Substitutions in a nanobody against a bacterial SH3 domain-containing protein

The surface this nanobody covers is a patch of strands and loops on a bacterial SH3 domain-containing protein. It offers isoleucine, tyrosine and lysine side chains, along with small residues that leave the backbone accessible.

Target sequence: MIFAVSLFAFGGSASAATFTPKAEPDVSILASGGTVGIYGANMRSCSKVSCSTITTFSSGKTITGTWVTGEYVQGHYTNSDKWLKVTYAGATGFVSVTTLSYYYGL

Starting nanobody sequence: EVQLVESGGGLVQAGGSLGLSCSASGLAGPFPAMGWYRQAPGKQREFVARIWISGFAAYADTVKGRFTISRDNAKNTVYLQMNSLKPEDTAVYYCSSYDDNDNEYWGQGTLVTVSS

Computed backbone of the complex, before any changes:
């Protein structure tokens, strides 16, 4: 169920240099996301497989968001109750981690 | 370059109906979401409706039950059927679309005037 993949992202790199020693990067590290696997992924209206599909992502698409716990799913890459909450194309939706061939920040 | 072209605006009596359409062209297609906003004189632009490529649709509360959004994915065209029109629906209606990279595009707008 739990996959620990550490990916180091230096987003917002310019801003963190000046002062705050805090894991600034934690302010600037919203390093959560993954890559959609070869079967594609549904972005759903809630974190259950029964929820409506808002849109779909094709294989290889990279997506970012925040991890939430939802319905447990047995998938092609992993089995998990983790879902990525994504804002995309004017909606907020949920993608099961089990559709991602790669993911980080979990 | 993505271009959005609205059509169908005009003058209509209160209680009447009007259909808008918007065609998208450019390199980026299919468009994951297409939708409509409106702006009345002196007001901020407000959301009206959006439809995703899946057919999932969302509406502002002020238009639910009166307006229906639909799309033709093969033509990259979104439609807004407006029924039971009210004077407060008078506005410039703007087509909006997203591409695969979450970039948002806007049309030039089409004026809808609802007279009492």
């Amino acid at each position: 169920m739990i996959f620990a993949v550490s990916l180091f992202a230096f987003g917002g790199s310019a801003s963190a240099a000046t002062f705050t020693p805090k894991a600034e990067p934690d302010v600037s590290i919203l390093a959560s996301g993954g890559t959609v696997g070869i079967y594609g992924a549904n972005m759903r209206s809630c974190s259950k497989v029964s929820c409506s599909t808002i849109t779909t992502f094709s294989s290889g698409k990279t997506i970012t968001g925040t991890w939430v716990t939802g319905e447990y799913v047995q998938g092609h890459y992993t089995n998990s109750d983790k879902w990525l909450k994504v804002t995309y194309a004017g909606a907020t939706g949920f993608v099961s981690v089990t559709t991602l061939s790669y993911y980080y920040g979990l | 370059e993505v271009q959005l072209v609205e059509s169908g605006g005009g003058l209509v009596q209160a209680g009447g109906s009007l259909g808008l359409s918007c065609s998208a062209s450019g390199l980026a297609g299919p468009f994951p979401a297409m939708g409509w906003y409106r702006q009345a004189p002196g007001k901020q632009r407000e959301f009206v409706a959006r439809i995703w490529i899946s057919g999932f649709a969302a509406y502002a509360d002020t238009v639910k039950g009166r307006f229906t959004i639909s799309r033709d994915n093969a033509k990259n065209t979104v439609y807004l059927q407006m029924n039971s029109l009210k004077p407060e629906d008078t506005a410039v209606y703007y087509c909006s679309s997203y591409d695969d990279n979450d970039n948002e595009y806007w049309g030039q707008g089409t004026l809808v005037t609802v007279s009492s």

Numbering runs sequentially along each chain and follows no antibody scheme. At the start, the binder's CDR2 lies along target Ser52 to Ile54 and reaches Ala89 and Ala91, while CDR1 and CDR3 gather around target Tyr88 to Gly90. All structures and changes in binding described here come from a model's predictions for each mutant, and none is measured.

1. Problem: What happens with alanine in place of Pro32 and threonine in place of Trp52? In the binder's CDR1, Pro32 rests on target Tyr88; in CDR2, Trp52 lies against target Ile54 and Ala91 and hydrogen-bonds to the Ala89 backbone. Solution: Predicted affinity decreases sharply, and the starting design stays. The mutant cannot be placed reliably on the target. Losing the broad indole ring is a plausible cause, though this pair alone cannot separate the two substitutions.

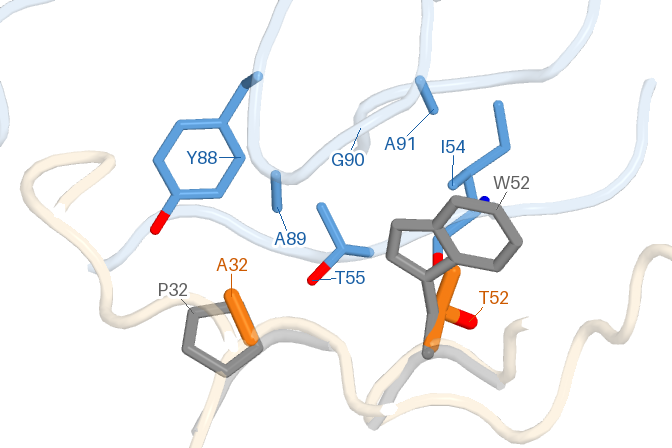
Thr52 and Ala32 (orange) replace Trp52 and Pro32 (gray), overlaid on the earlier pose near target Ile54, Tyr88 and Ala89 (blue). Throughout, dashed lines are the polar contacts of just the one model drawn; the text counts only contacts that most of the models share.

2. Problem: What does serine in place of Ala28 do, at a CDR1 position with no lasting target contact? Solution: Predicted affinity is essentially unchanged, so the starting design is kept. Serine makes no stable contact either, which suggests that its hydroxyl is too far from the target to matter.

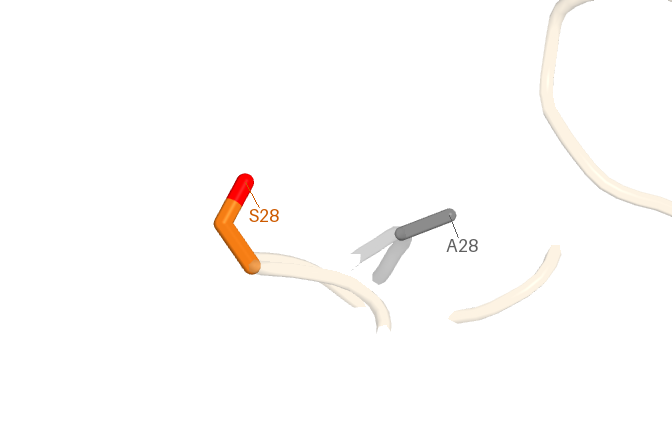
Serine replaces Ala28, with the old binder overlaid on the new pose and no target residue near enough to draw.

3. Problem: How does the binder fare with tyrosine in place of Phe56 and aspartate in place of Asn101? Phe56 in CDR2 touches target Ser52 and Ile54, while Asn101 in CDR3 has no regular partner. Solution: The pair is expected to enhance affinity, and both substitutions are carried forward. Tyr56 keeps the ring's contacts and also reaches target Ser45, while Asp101 stays unengaged. The hydroxyl's extra reach may help, but so might the added charge.

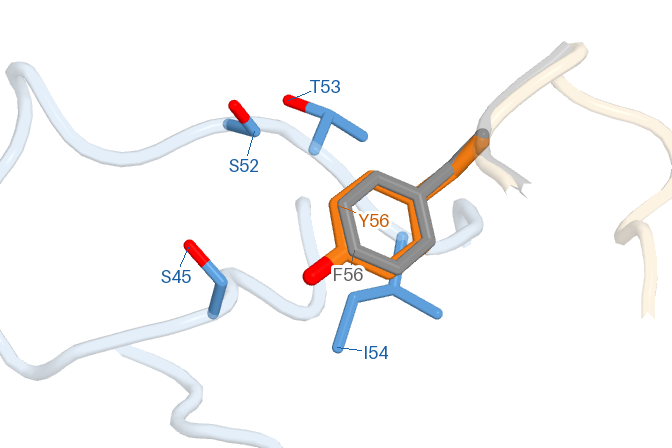
Tyrosine replaces Phe56 beside target Ser45, Ser52 and Ile54.

4. Problem: What follows from methionine in place of Trp52, whose ring covers target Ile54 and Ala91 and bonds to the Ala89 backbone? Solution: Predicted affinity decreases, and tryptophan stays. Methionine touches target Ile54, Thr55 and Ala91 but cannot donate the hydrogen bond. Binder Arg50 gains contact with target Gly90, while binder Asp100 loses its backbone bond to target Tyr88. In this setting, the lost bonds may outweigh the new packing.

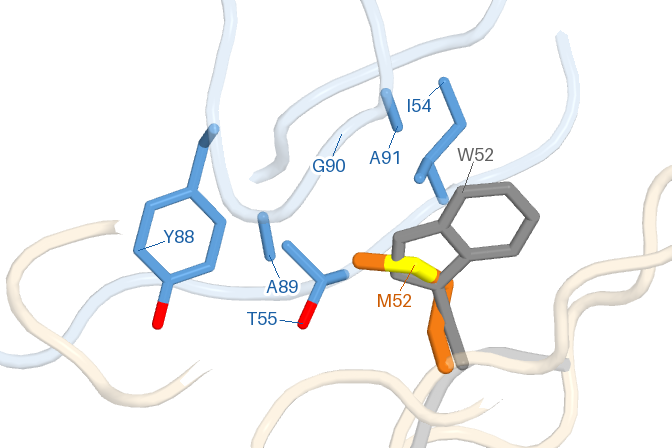
Methionine replaces Trp52 near target Ile54, Thr55, Ala89 and Ala91.

5. Problem: What is the effect of leucine in place of Ser54 and valine in place of Tyr98? Ser54 in CDR2 hydrogen-bonds to the backbone of target Ile54, and Tyr98 in CDR3 lies over target Ala89 and Gly90. Solution: This is expected to reduce affinity greatly, and neither is kept. No dependable bound arrangement emerges. Leucine lacks the bonding hydroxyl and valine lacks the ring's reach, so either or both could be responsible.

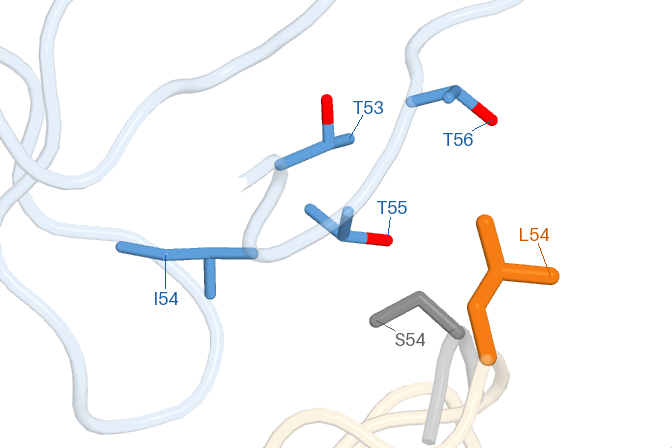
Leucine replaces Ser54, overlaid on the earlier pose beside target Thr53 to Thr56.

6. Problem: What comes of leucine in place of Ala33, a CDR1 residue that touches target Ala89? Solution: A large decrease in predicted affinity leaves the best design so far as it is. The model settles on no trustworthy complex. Space that suits a methyl group probably cannot hold a branched leucine.

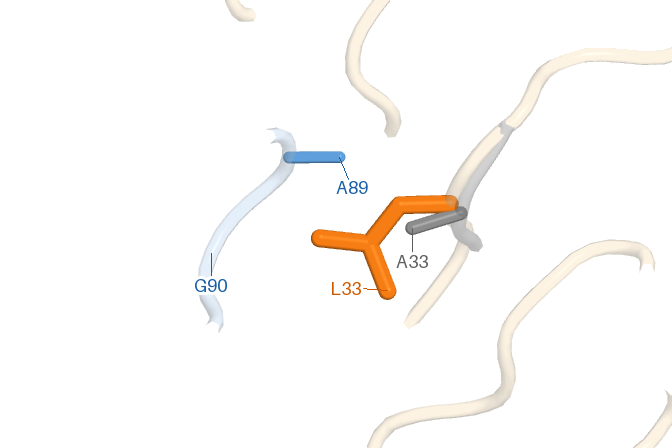
Leucine replaces Ala33, overlaid on the earlier pose near target Ala89 and Gly90.

7. Problem: What does alanine in place of Pro32 do alone, where proline leans on target Tyr88? Solution: Predicted affinity increases, making this the best design so far. Ala32 still meets Tyr88, although binder Ala33 loses its contact with target Ala89. The contacts do not explain the gain; removing proline's constraint may let CDR1 settle more comfortably.

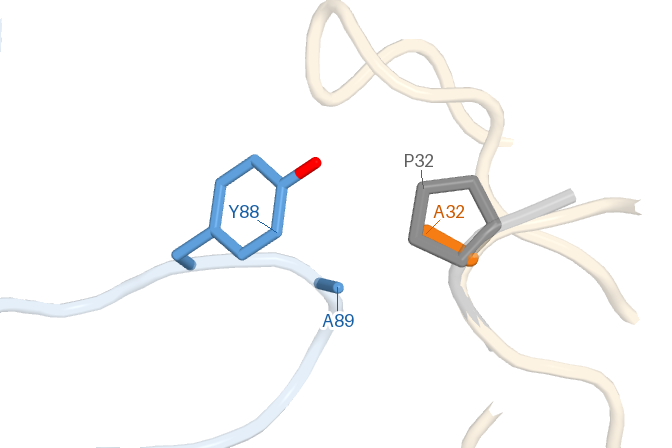
Alanine replaces Pro32 next to target Tyr88 and Ala89.

8. Problem: What happens with asparagine in place of Ile53 and phenylalanine in place of Asp102? Ile53 in CDR2 only grazes target Thr55, while Asp102 in CDR3 touches target Tyr88 and hydrogen-bonds to the Ala89 backbone. Solution: Predicted affinity decreases steeply, and both are dropped. How the mutant would bind is uncertain. Phenylalanine cannot make aspartate's hydrogen bond, and a polar residue at 53 might also unsettle CDR2.

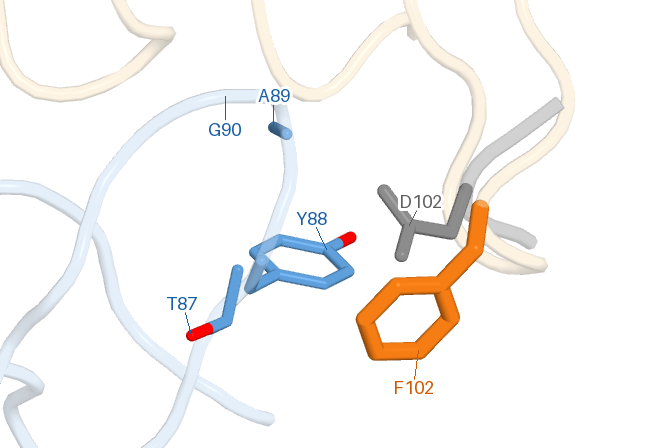
Phenylalanine replaces Asp102 near target Thr87 to Gly90.

9. Problem: How do asparagine in place of Tyr98 and leucine in place of Asp102 affect binding? The tyrosine covers target Ala89 and Gly90, and the aspartate meets target Tyr88 and bonds to the Ala89 backbone. Solution: They are expected to reduce affinity severely and are discarded. No convincing pose is found. The pair removes both an aromatic surface and a hydrogen-bond partner from the same target loop, and either loss may count.

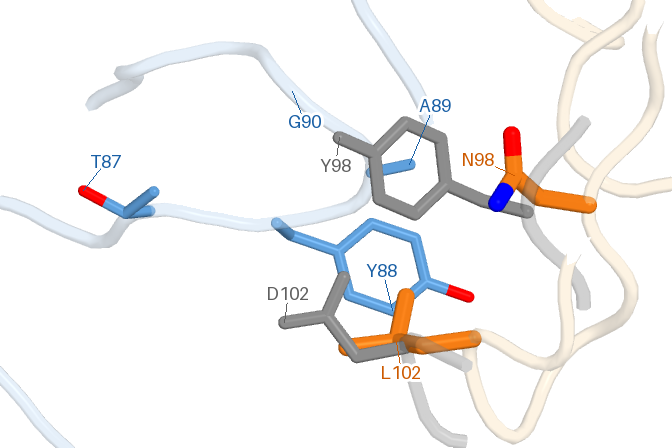
Asparagine and leucine replace Tyr98 and Asp102 around target Tyr88, Ala89 and Gly90.

10. Problem: What about leucine in place of Asp102 alone, at the contact with target Tyr88 and the Ala89 backbone? Solution: Predicted affinity decreases greatly, so aspartate remains. Even with Tyr98 intact, the binder has no reliable placement. Leucine branches much as aspartate does, which points to the loss of the charged, hydrogen-bonding group as the likely cause.

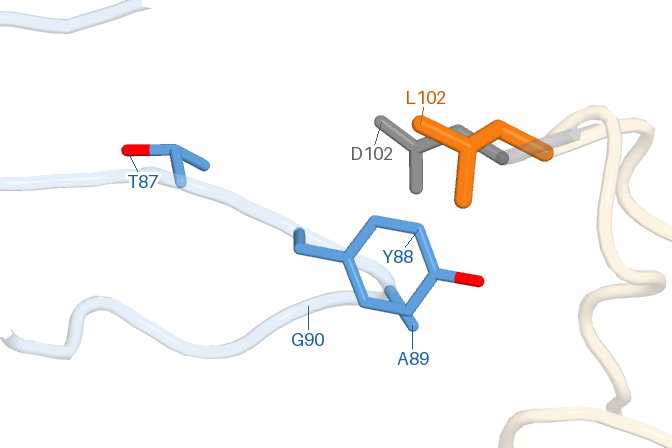
Leucine replaces Asp102 beside target Thr87 to Gly90.

11. Problem: What does threonine in place of Trp52 do by itself, where tryptophan spans target Ile54 and Ala91 and bonds to the Ala89 backbone? Solution: It is expected to reduce affinity drastically and is not retained. The model cannot position this mutant with confidence. Threonine is probably too short to bridge the two target segments, which would also account for the first mutant's result.

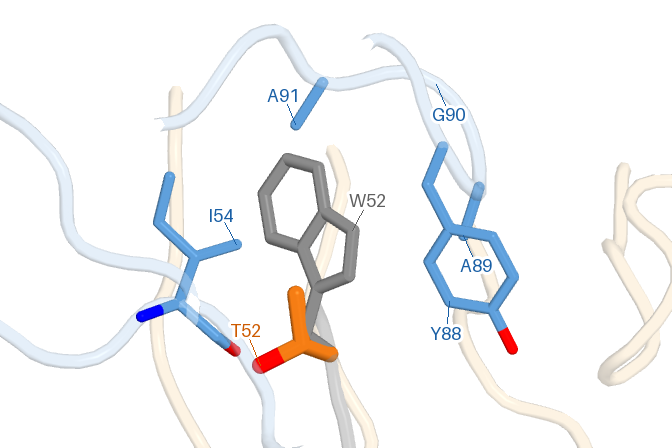
Threonine replaces Trp52, overlaid on the earlier pose near target Ile54, Ala89 and Ala91.

12. Problem: What results from methionine in place of Trp52 with glutamine in place of Glu104? Trp52 still engages target Ile54, Ala91 and the Ala89 backbone, while Glu104 in CDR3 has no persistent contact. Solution: Predicted affinity increases, and both join the best design so far. Met52 lies against target Ile54, Thr55 and Ala91, Gln104 stays unengaged, and binder Asp102 loses its packing against target Tyr88. Methionine touches the same residues in mutant 4 with the opposite result, so those contacts do not explain the gain. Removing the charge at 104, or having Ala32 present, may make the difference.

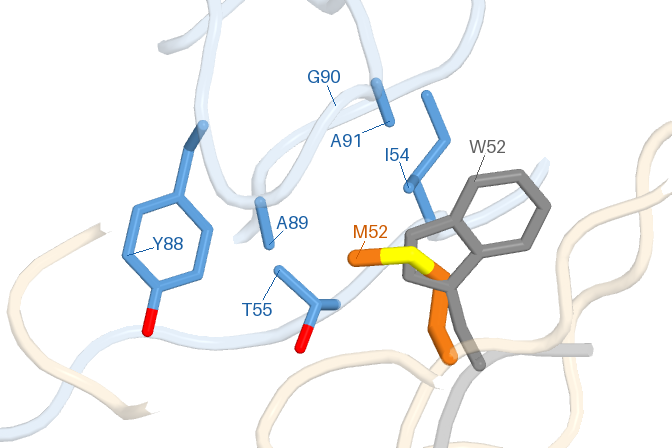
Methionine replaces Trp52 among target Ile54, Thr55 and Tyr88 to Ala91.

13. Problem: How does the binder respond to aspartate in place of Ser54 and leucine in place of Asp100? Ser54 bonds to the backbone of target Ile54, and the backbone of Asp100 in CDR3 bonds to target Lys61 and Tyr88. Solution: Predicted affinity decreases, and neither is adopted. Asp54 bonds to the backbone of target Thr56 instead, while Leu100 keeps both backbone bonds. The shifted bond is a plausible cause, though losing the charge near Lys61 could contribute.

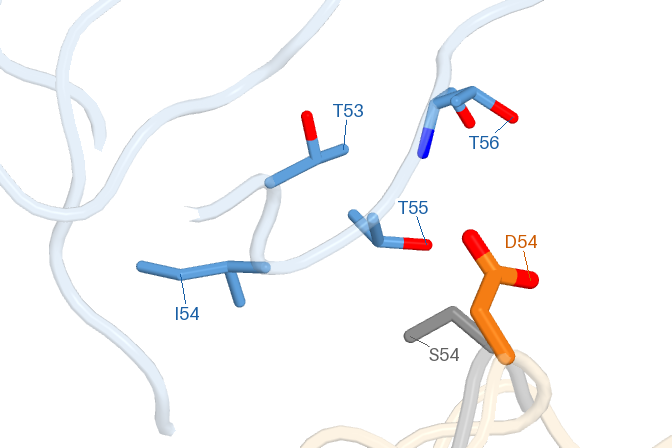
Aspartate replaces Ser54 alongside target Thr53 to Thr56.

14. Problem: What changes with valine in place of Tyr56, which at this stage rests on target Ser52 and Ile54? Solution: The substitution is expected to reduce affinity, so tyrosine stays. Valine touches only Ile54, apparently lacking the length and flat surface to cover both residues.

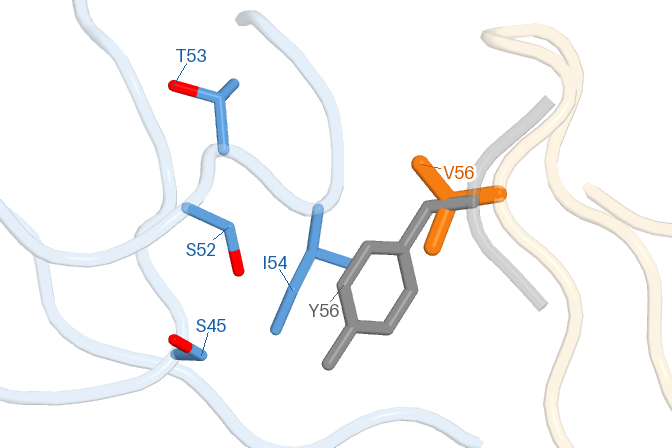
Valine replaces Tyr56 near target Ser45, Ser52 and Ile54.

15. Problem: What happens with isoleucine in place of both Ala32 and Tyr56? Ala32 touches target Tyr88, and Tyr56 covers target Ser52 and Ile54. Solution: Predicted affinity decreases sharply, and the pair is set aside. Ile32 touches target Tyr88 and Ala89, and binder Asp102 regains Tyr88, but Ile56 loses target Ser52 and binder Met52 loses target Thr55. Extra bulk in CDR1 may shift the binder just as the missing ring loosens CDR2.

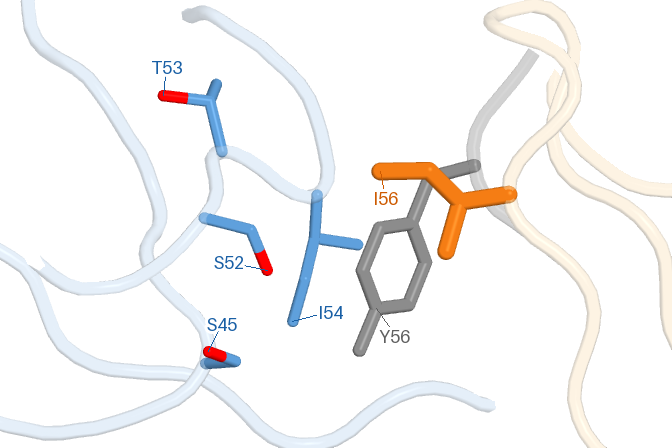
Isoleucine replaces Tyr56 beside target Ser45, Ser52 and Ile54.

16. Problem: What is the effect of threonine in place of Asp100, whose backbone bonds to target Lys61 and Tyr88? Solution: Predicted affinity holds about level, and aspartate is kept. Threonine makes the same two bonds, probably because they depend on the main chain and ask little of the side chain.

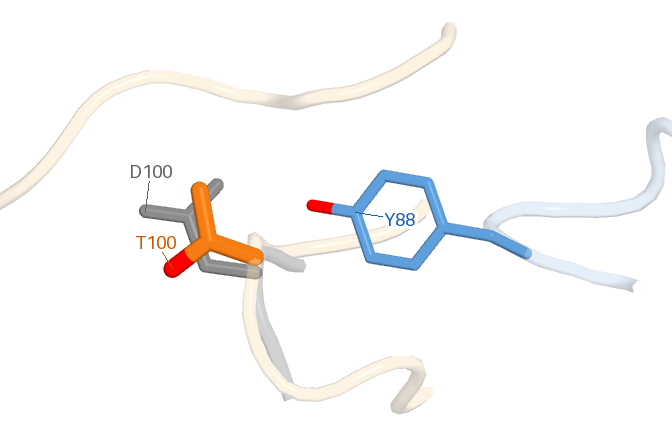
Threonine replaces Asp100 next to target Tyr88.

17. Problem: What follows from isoleucine in place of Asp102, whose remaining contact is its hydrogen bond to the backbone of target Ala89? Solution: This is expected to reduce affinity and is not carried forward. Ile102 finds no lasting contact. Binder Asp100 gains a salt bridge to target Lys61 and trades its backbone bond to target Tyr88 for a side-chain bond, which apparently does not make up for the loss at Ala89.

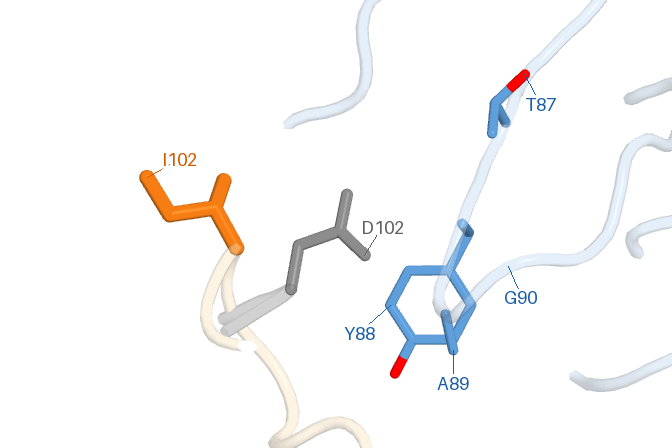
Isoleucine replaces Asp102 near target Thr87 to Gly90.

18. Problem: What comes of proline in place of Tyr56 and glutamate in place of Asp102? The ring lies on target Ser52 and Ile54, and the aspartate bonds to the target's Ala89 backbone. Solution: The decrease in predicted affinity is large, and neither is kept. Pro56 touches only Ile54, while Glu102 keeps the bond and adds contact with target Tyr88. Binder Met52 loses target Ala91, and Asp100 rearranges as in mutant 17. Proline may distort CDR2 as well as removing the aromatic ring, and the longer glutamate may displace CDR3.

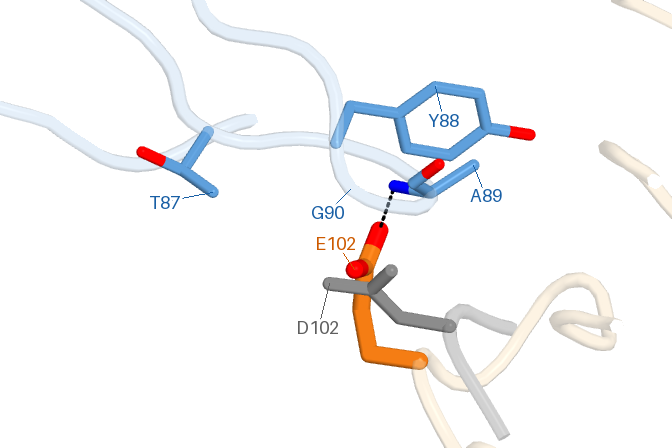
Glutamate replaces Asp102 beside target Thr87 to Gly90.

The best design overall is mutant 12, with far higher predicted affinity than the start and a confidently modelled interface. It carries Ala32, Met52, Tyr56, Asp101 and Gln104.

Final nanobody sequence: EVQLVESGGGLVQAGGSLGLSCSASGLAGPFAAMGWYRQAPGKQREFVARIMISGYAAYADTVKGRFTISRDNAKNTVYLQMNSLKPEDTAVYYCSSYDDDDNQYWGQGTLVTVSS

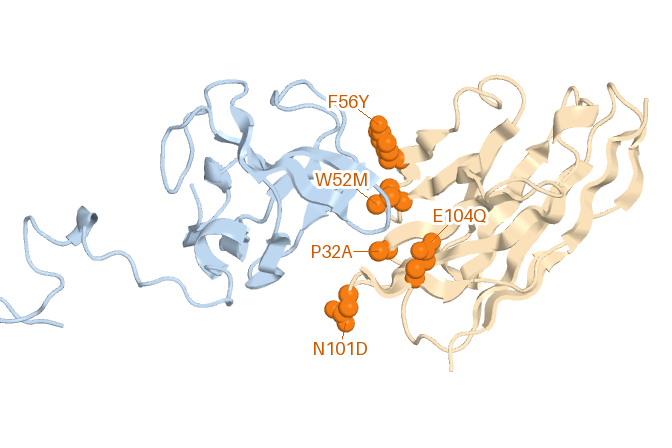
The whole final complex shows the target in pale blue and the binder in pale orange, with side chains that differ from the start as orange spheres.

The predictions favor a binder that holds two neighboring parts of this target. Around target Ile54, they favor an aromatic ring at binder position 56 and a long, largely nonpolar side chain at 52 that also reaches target Ala91. Tryptophan serves at 52, and methionine comes out ahead only alongside Ala32 and Gln104. Binder Ser54 adds a hydrogen bond to the target backbone, though it is never replaced on its own.

Around target Tyr88 to Ala91, the predictions favor small residues at binder positions 32 and 33, and aspartate at 102 to bond with the Ala89 backbone. Binder Tyr98 covers target Ala89 and Gly90, and binder Arg50 bonds to the Gly90 backbone while touching Ala91. Position 100 holds target Lys61 and Tyr88 through its main chain and accepts threonine. The choices to avoid, as modelled, are threonine at 52, short aliphatic residues at 56, bulk at 33 and hydrophobic side chains at 102.